The binder covers a surface of bacterial dihydrofolate reductase where two helices and their neighboring loops border a cleft with strands at its base. Hydrophobic side chains line much of this surface, with charged ones scattered along its edges. All structures and binding effects described here are computed rather than measured, and may be mistaken.

Target sequence: MTVTVIAAMAENRVIGKEGAMPWHLPDDLARFKAITMGHPVIMGRKTFEAIGRPLPGRLNIVLTRQEGYAPAGAAVARTLAEALALAGPVGEVFICGGGQVYREALPLADRIHLTVIHHAFGGDTTFPELPADFEETSREEGKGEPSHSFVTFERRRELTP

The starting design is a minibinder of 73 residues: DEEQLAAFKAGLERAMEVFKDDPESYALLKEAYEELPEGYKSYPHLLLSMPDDAFKEAANIFYEAGVKMPDDY

In silico complex, binder last:
């Protein structure tokens, strides 16, 4: 099972300001939908509540330690290990944030889909530094303003290329 | 938030007019309109549920109306 982190960040690593994205990028949202459709998605409680309802076409797994939390249409896990067990057996599972969930997931992630917006924004939440054993494997330039790139990182393995 | 509710309602009214000849998109927008005021808190869900060929235009309509997209964190 491939564990993939999917996120968007500014060039200074900001991912949010006062509960909102500082940018407007419909192409990034469309990419998020296309990539995750038909796969399990794991997110923190605050992220799930900000979306408001379970994302259609995907198994929604909410990572929280809040007692008695049982939203309709989503599974609940208390740990990332439990969330991954609820997701499997499948080919790929996506980690969709928020910042605390990213920090917990990055040490065990196999792949990162990271949208990099080529602007510095002010903000109060940042995306964690990538573990040193990730390497960029693809990059695609997005359309629209602000300028942005869709970058894929994969965890380096000690294998022949 | 009264400002975000007003923006979302205005965006819905505009989007319903724009997508009046797209039954799938219109049905989603109408359902959200009928769920006001509570429905505005589900804007990300509504947008991500829109058909792929309507998605970006709908996103721009709501943005121009002043609706903010919550961060994924």
């Amino acid at each position: 099972m491939t564990v993939t982190v999917i996120a968007a960040m500014a060039e200074n690593r900001v991912i949010g300001k006062e509960g909102a994205m500082p940018w407007h990028l419909p192409d990034d949202l469309a990419r998020f939908k296309a990539i995750t459709m038909g796969h399990p998605v794991i997110m923190g409680r605050k992220t799930f509540e900000a979306i408001g309802r379970p994302l259609p076409g995907r198994l929604n797994i909410v990572l929280t330690r809040q007692e008695g939390y049982a939203p309709a249409g989503a599974a609940v896990a208390r740990t990332l290990a439990e969330a991954l067990a609820l997701a499997g057996p499948v080919g790929e599972v996506f980690i969709c944030g928020g910042g605390q969930v990213y920090r917990e997931a990055l040490p065990l992630a196999d792949r990162i889909h990271l949208t990099v917006i080529h602007h510095a924004f002010g903000g109060d939440t940042t995306f964690p530094e990538l573990p040193a054993d990730f390497e960029e494997t693809s990059r695609e330039e997005g359309k629209g303003e602000p300028s942005h790139s869709f970058v894929t990182f994969e965890r380096r393995r000690e294998l022949t290329p | 938030d009264e400002e975000q509710l007003a923006a979302f309602k205005a965006g819905l009214e505009r989007a319903m007019e724009v997508f009046k000849d797209d039954p799938e998109s219109y049905a989603l927008l109408k359902e959200a309109y009928e769920e006001l005021p509570e429905g505005y808190k589900s804007y990300p869900h509504l947008l991500l549920s829109m058909p792929d060929d309507a998605f970006k235009e709908a996103a721009n309509i709501f943005y121009e109306a002043g609706v903010k997209m919550p961060d994924d964190y």

The binder initially meets the target in three places. Its third helix lies against target Phe32, Ile51, Arg53 and Leu55. Its fourth helix follows the target from His24 to Lys33, and its C-terminal loop runs beside target Gly19 to Met21. Each mutant is made from the best design so far, called the incumbent, and is compared with it.

The first mutant, N60Y, is predicted to destabilize the complex. In the binder's fourth helix, Asn60 forms a hydrogen bond with target His24. Tyrosine can also form hydrogen bonds, but carries its hydroxyl much farther out on a rigid ring, which may be a poor match for this partner. No reliable pose emerges for the mutant, and the starting design stays.

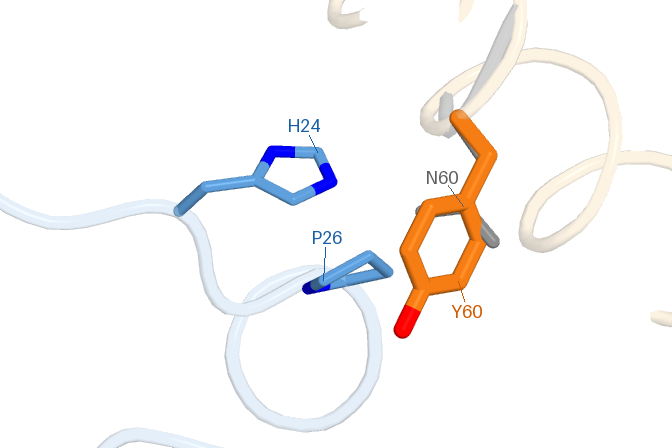
N60Y is laid onto the earlier design's pose, with the old side chain in gray, the new one in orange, and target His24 and Pro26 in blue. Each close-up shows one of several predicted models, with close polar atoms joined by dashes; the text goes by what most predictions agree on, which may be fewer bonds.

With A59N and D71I together, the design is less likely to bind, by the model. Binder Ala59 rests against target Pro26, while Asp71 in the terminal loop nestles against target Gly16 and Gly19 to Met21, sharing a backbone hydrogen bond with Gly19. Asparagine could crowd the first site and branched isoleucine the second. The mutant's placement is uncertain, however, and neither substitution can be singled out.

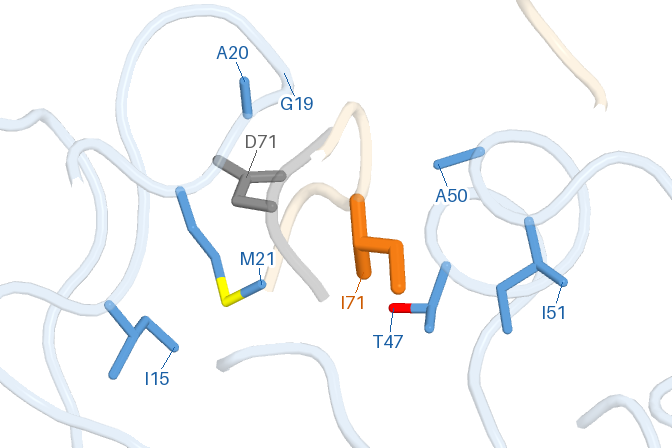
D71I is shown among target Ile15, Gly19, Ala20, Met21, Thr47, Ala50 and Ile51.

K41W is predicted to be harmful. Lys41, in the binder's third helix, only grazes target Ala50, Ile51 and Gly52. Tryptophan replaces its flexible, charged chain with a broad ring system, and the binder can no longer be placed with confidence. Such light original contacts do not explain the loss.

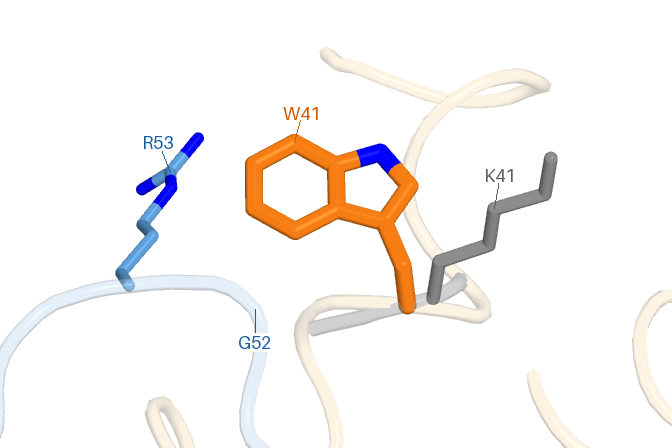
K41W appears beside target Gly52 and Arg53.

When K56I is combined with Y63F, the modelled interface deteriorates. Both positions lie in the binder's fourth helix, where Lys56 touches target Pro26 and forms a salt bridge with Asp27, and Tyr63 leans on target His24. The mutant gives up a positive charge and a hydroxyl group, and has no dependable pose to show which matters.

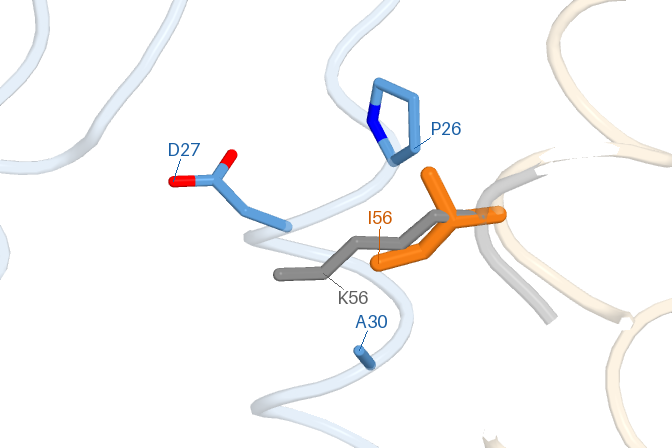
K56I is shown with target Pro26, Asp27 and Ala30.

The pair S42R and P44I is predicted to destabilize the complex. In the third helix, binder Ser42 lies against target Arg53, and binder Pro44 against target Ile51. A new arginine might be repelled by Arg53, and removing proline might alter the local backbone. Both remain conjectures, since the bound arrangement is unresolved. The starting design is still the incumbent.

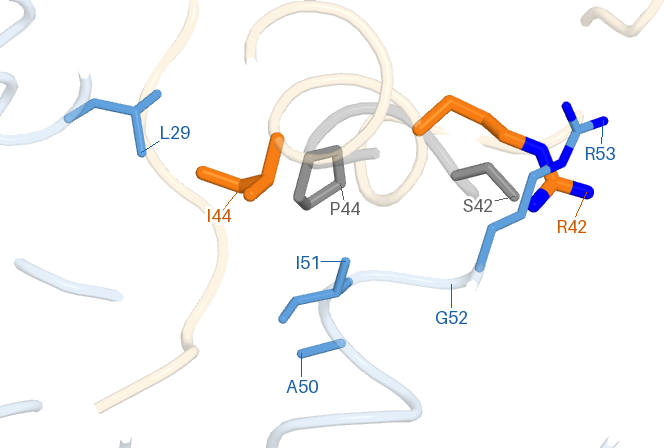
S42R and P44I are drawn with target Leu29 and Ala50 through Arg53.

D72H is predicted to stabilize the complex greatly. Asp72, in the binder's terminal loop, has a backbone hydrogen bond to target Thr47, whereas histidine settles against target Met21 and Ile51. These nonpolar neighbors probably suit a largely neutral ring better than a carboxylate, which is costly to remove from water. Next door, binder Tyr73 now reaches target Ala7 and Ala8 on a strand in the cleft. Binder Ser42 also gains a contact with target Gly52, while binder Asp71 loses one with target Gly16. This mutant becomes the incumbent.

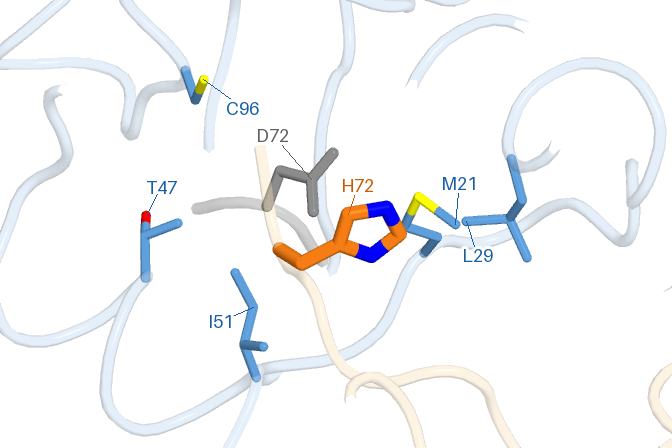
D72H is shown among target Met21, Leu29, Thr47, Ile51 and Cys96.

Adding K56N and N60S makes the design far less likely to bind, by the model. Both substitutions shorten polar side chains in the fourth helix. Asparagine cannot reproduce the lysine's salt bridge to target Asp27, and serine may fall short of target His24. With two changes and no trustworthy pose, the loss cannot be divided between them.

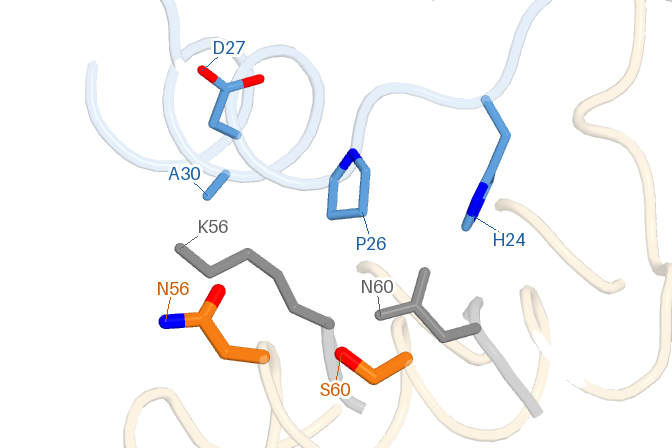
K56N and N60S appear with target His24, Pro26, Asp27 and Ala30.

On its own, N60L is predicted to be very harmful. Leucine is close to asparagine in size, but its side chain cannot form a hydrogen bond with target His24, and the mutant finds no convincing position on the target. Taken with the tyrosine and serine mutants, this suggests that binder position 60 needs both the polarity and the reach of asparagine.

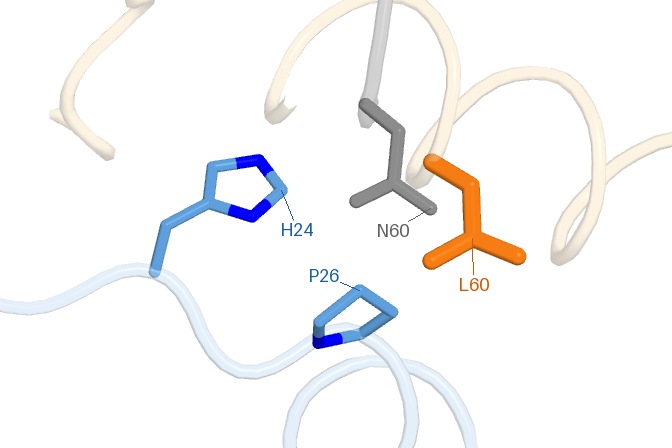
N60L is shown beside target His24 and Pro26.

With Y43I, the modelled interface deteriorates sharply. Tyr43 belongs to the binder's third helix and has no persistent contact with the target, so the contacts do not explain why the pose becomes uncertain. The ring may support the binder's own fold in a way that the smaller, branched isoleucine cannot.

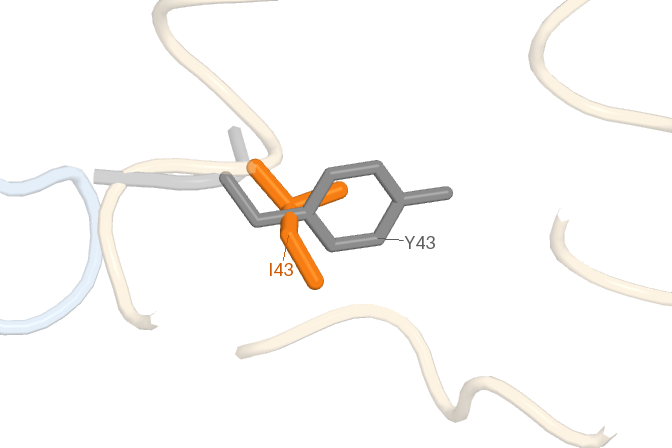
Y43I is shown with no target residue close enough to be drawn.

S49W is predicted to destabilize the complex severely. Ser49 ends the binder's third helix and just brushes target Lys33 and Pro56. A lightly contacting residue does not necessarily have room to grow, and tryptophan may be too large for this corner, although no well-defined pose is available to confirm crowding.

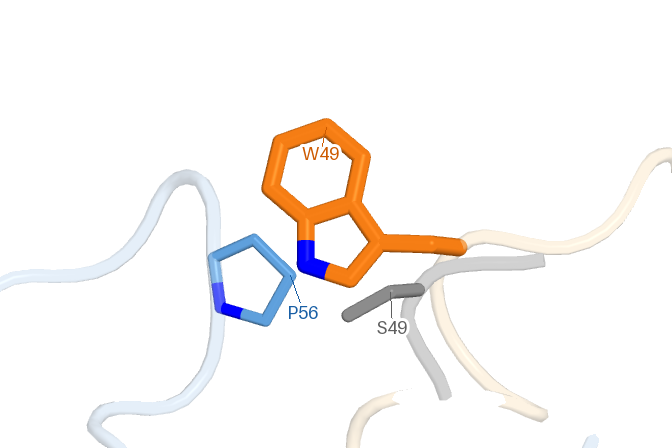
S49W is drawn next to target Pro56.

The P70Y mutant is less likely to bind, by the model. Pro70, in the binder's terminal loop, skims target Gly19 to Met21 and Ala50. Tyrosine makes fuller contact with Ala50, and binder Met69 reaches target Leu29. However, binder Ser42 parts from target Gly52, and binder Lys56 loses its salt bridge to target Asp27. Proline's restraint on the loop may be worth more than the added packing.

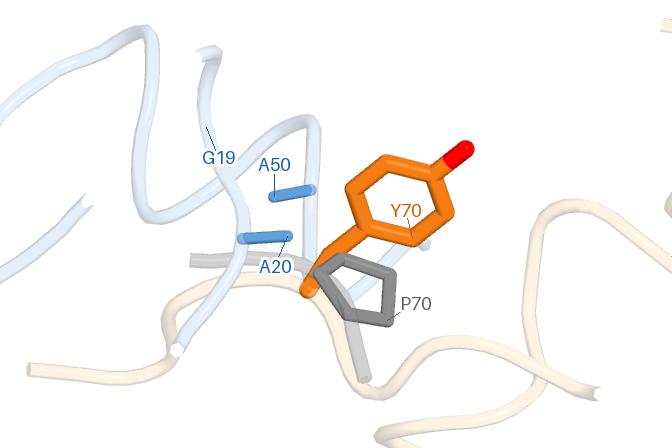
P70Y appears with target Gly19, Ala20 and Ala50.

Together, E35R and K41I are predicted to be harmful. Glu35, in the binder's second helix, forms a salt bridge with target Arg53, whereas the like-charged Arg35 makes no lasting contact. Binder Ile41 now lies against Arg53, and binder Ser42 trades its packing there and at Gly52 for hydrogen bonds to the target backbone at Ala50 and Ile51. Binder His45 loses its backbone hydrogen bond with Ile51. The broken charge pair is a plausible cause, though it is not tested alone. The incumbent still carries only D72H.

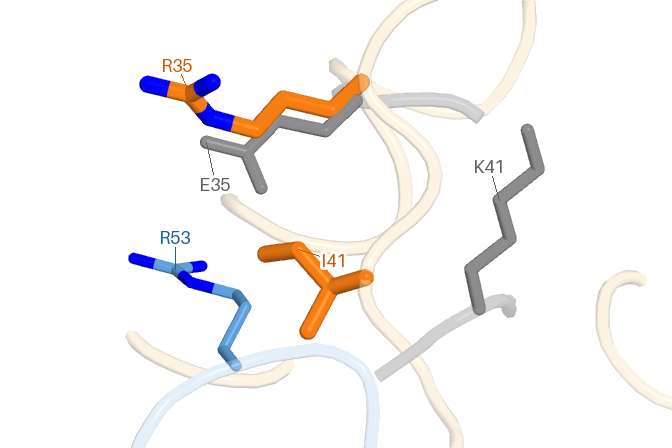
K41I and E35R are shown near target Arg53, with the old binder laid onto the new pose.

With F55L, the modelled interface improves greatly. At this position in the binder's fourth helix, leucine touches the same target residues as phenylalanine, Leu29 and Ala30. The differences lie elsewhere: binder Lys56 meets target Ala30, and binder Tyr73 gains a contact with target Ile6 and a backbone hydrogen bond to Thr47. The smaller hydrophobic side chain may let the helix and terminal loop seat more favorably. That apparently outweighs losing both the Lys56 salt bridge to target Asp27 and the backbone hydrogen bond from binder Leu48 to target Lys33. F55L joins D72H in the incumbent.

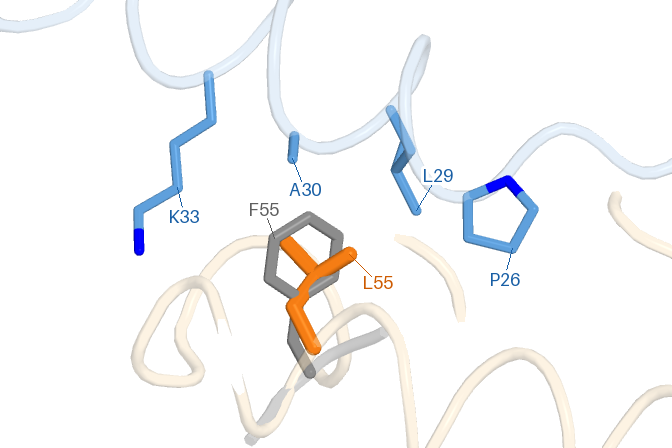
F55L is shown with target Pro26, Leu29, Ala30 and Lys33.

Y63E is predicted to destabilize the complex. Binder residue 63 touches target His24 whether it is tyrosine or glutamate, so no lost partner accounts for the result. A flat aromatic ring probably covers the histidine better than a flexible, charged side chain does. Tyr63 is retained.

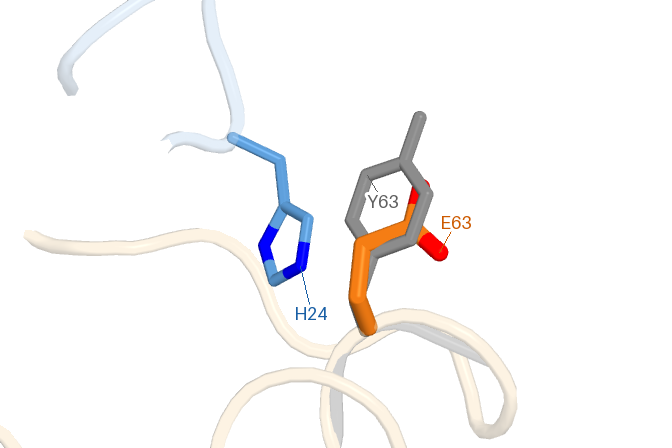
Y63E is drawn beside target His24.

The mutant carrying K56E and H72F is more likely to bind, by the model. Binder Phe72 keeps the histidine's contacts with target Met21, Leu29 and Ile51 and adds Phe32, placing a fully nonpolar ring among nonpolar neighbors. Binder Glu56 stays against target Pro26 and Ala30 and also touches Asp27, despite their like charges. Elsewhere, binder Leu48 recovers its backbone hydrogen bond to target Lys33, and binder Met69 and Asp71 regain target Met21 and Gly16, respectively. Binder Leu47 and Leu48 withdraw from target Leu29, and binder Tyr73 from target Ile6. The phenylalanine offers the readier chemical explanation, but neither substitution is isolated, and both pass into the incumbent.

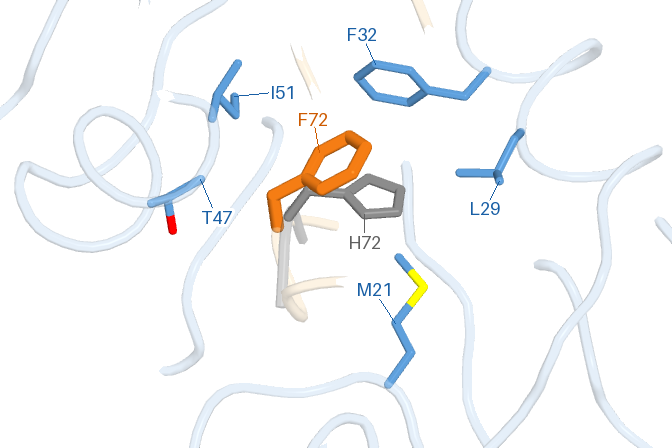
H72F is shown among target Met21, Leu29, Phe32, Thr47 and Ile51.

S49Y is predicted to be harmful. The tyrosine rests on target Pro56, which serine scarcely reaches, but in the same helix binder His45 loses its packing against target Ile51 and binder Leu48 against target Leu55. Considered alongside S49W, this suggests that a large ring at position 49 disturbs the seating of the third helix. The serine stays.

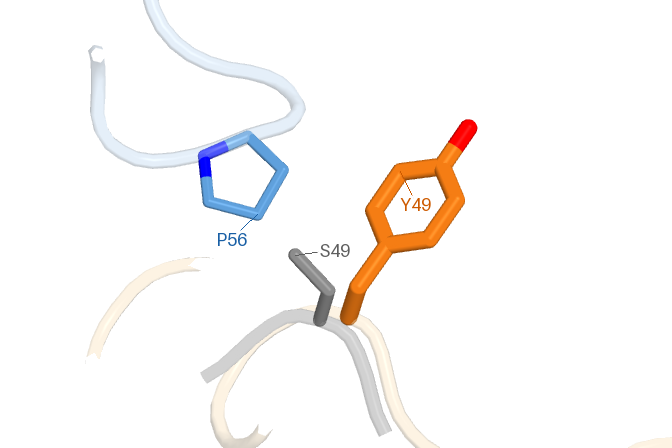
S49Y appears next to target Pro56.

With L55D, the modelled interface deteriorates badly. Binder Asp55 forms a salt bridge with target Lys33 but gives up the leucine's contacts with target Leu29 and Ala30. Binder Leu48 loses its backbone hydrogen bond to Lys33, and binder Tyr73 loses its packing against target Asp28 and its bond to that residue's backbone. New contacts from binder Phe72 to target Thr47 and from Tyr73 to target Ile6 do not compensate. The order of leucine, then phenylalanine, then aspartate in the predictions is only partly tested, but leucine outperforms each of the others, which implies a site suited to a moderately sized hydrophobic group.

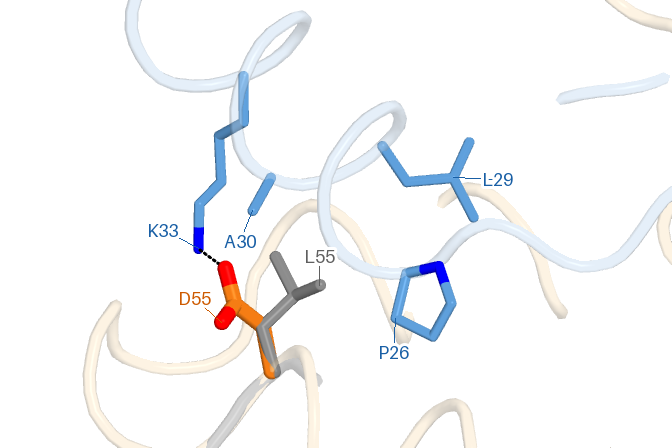
L55D is shown with target Pro26, Leu29, Ala30 and Lys33.

The best design overall is therefore the incumbent that differs from the start by F55L, K56E and D72F, the last reached by way of histidine. It is predicted to form a far more stable complex than the starting design, and its interface is modelled with confidence.

Final sequence: DEEQLAAFKAGLERAMEVFKDDPESYALLKEAYEELPEGYKSYPHLLLSMPDDALEEAANIFYEAGVKMPDFY

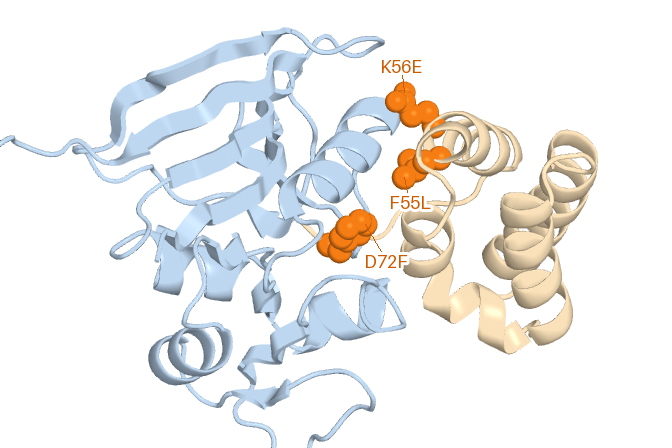
The whole final complex is shown with the target in pale blue, the binder in pale orange and the side chains that differ from the start as orange spheres.

Against this target, the predictions favor a binder that places rings in the cleft from its terminal loop. Position 72 is better served by an aromatic side chain than by aspartate, facing target Met21, Leu29, Phe32 and Ile51. Beside it, binder Tyr73 reaches target Ala7 and Ala8 and forms hydrogen bonds with Asp28. In the binder's fourth helix, the preferred residues are leucine at 55, against target Leu29 and Ala30, and asparagine at 60 and tyrosine at 63, both against target His24. Position 56 need not form a salt bridge, since glutamate is accepted there in the company of Phe72.

The favored design also keeps binder His45 and Leu48 seated on the target, with binder Glu35 and Asp52 paired to target Arg53 and Lys33, respectively. The predictions argue against aspartate at binder positions 55 and 72, large rings at 41, 49 and 60, and the tested replacements of Tyr43 and Pro70. A new contact or salt bridge is not enough in itself, and should be weighed against the packing it displaces elsewhere.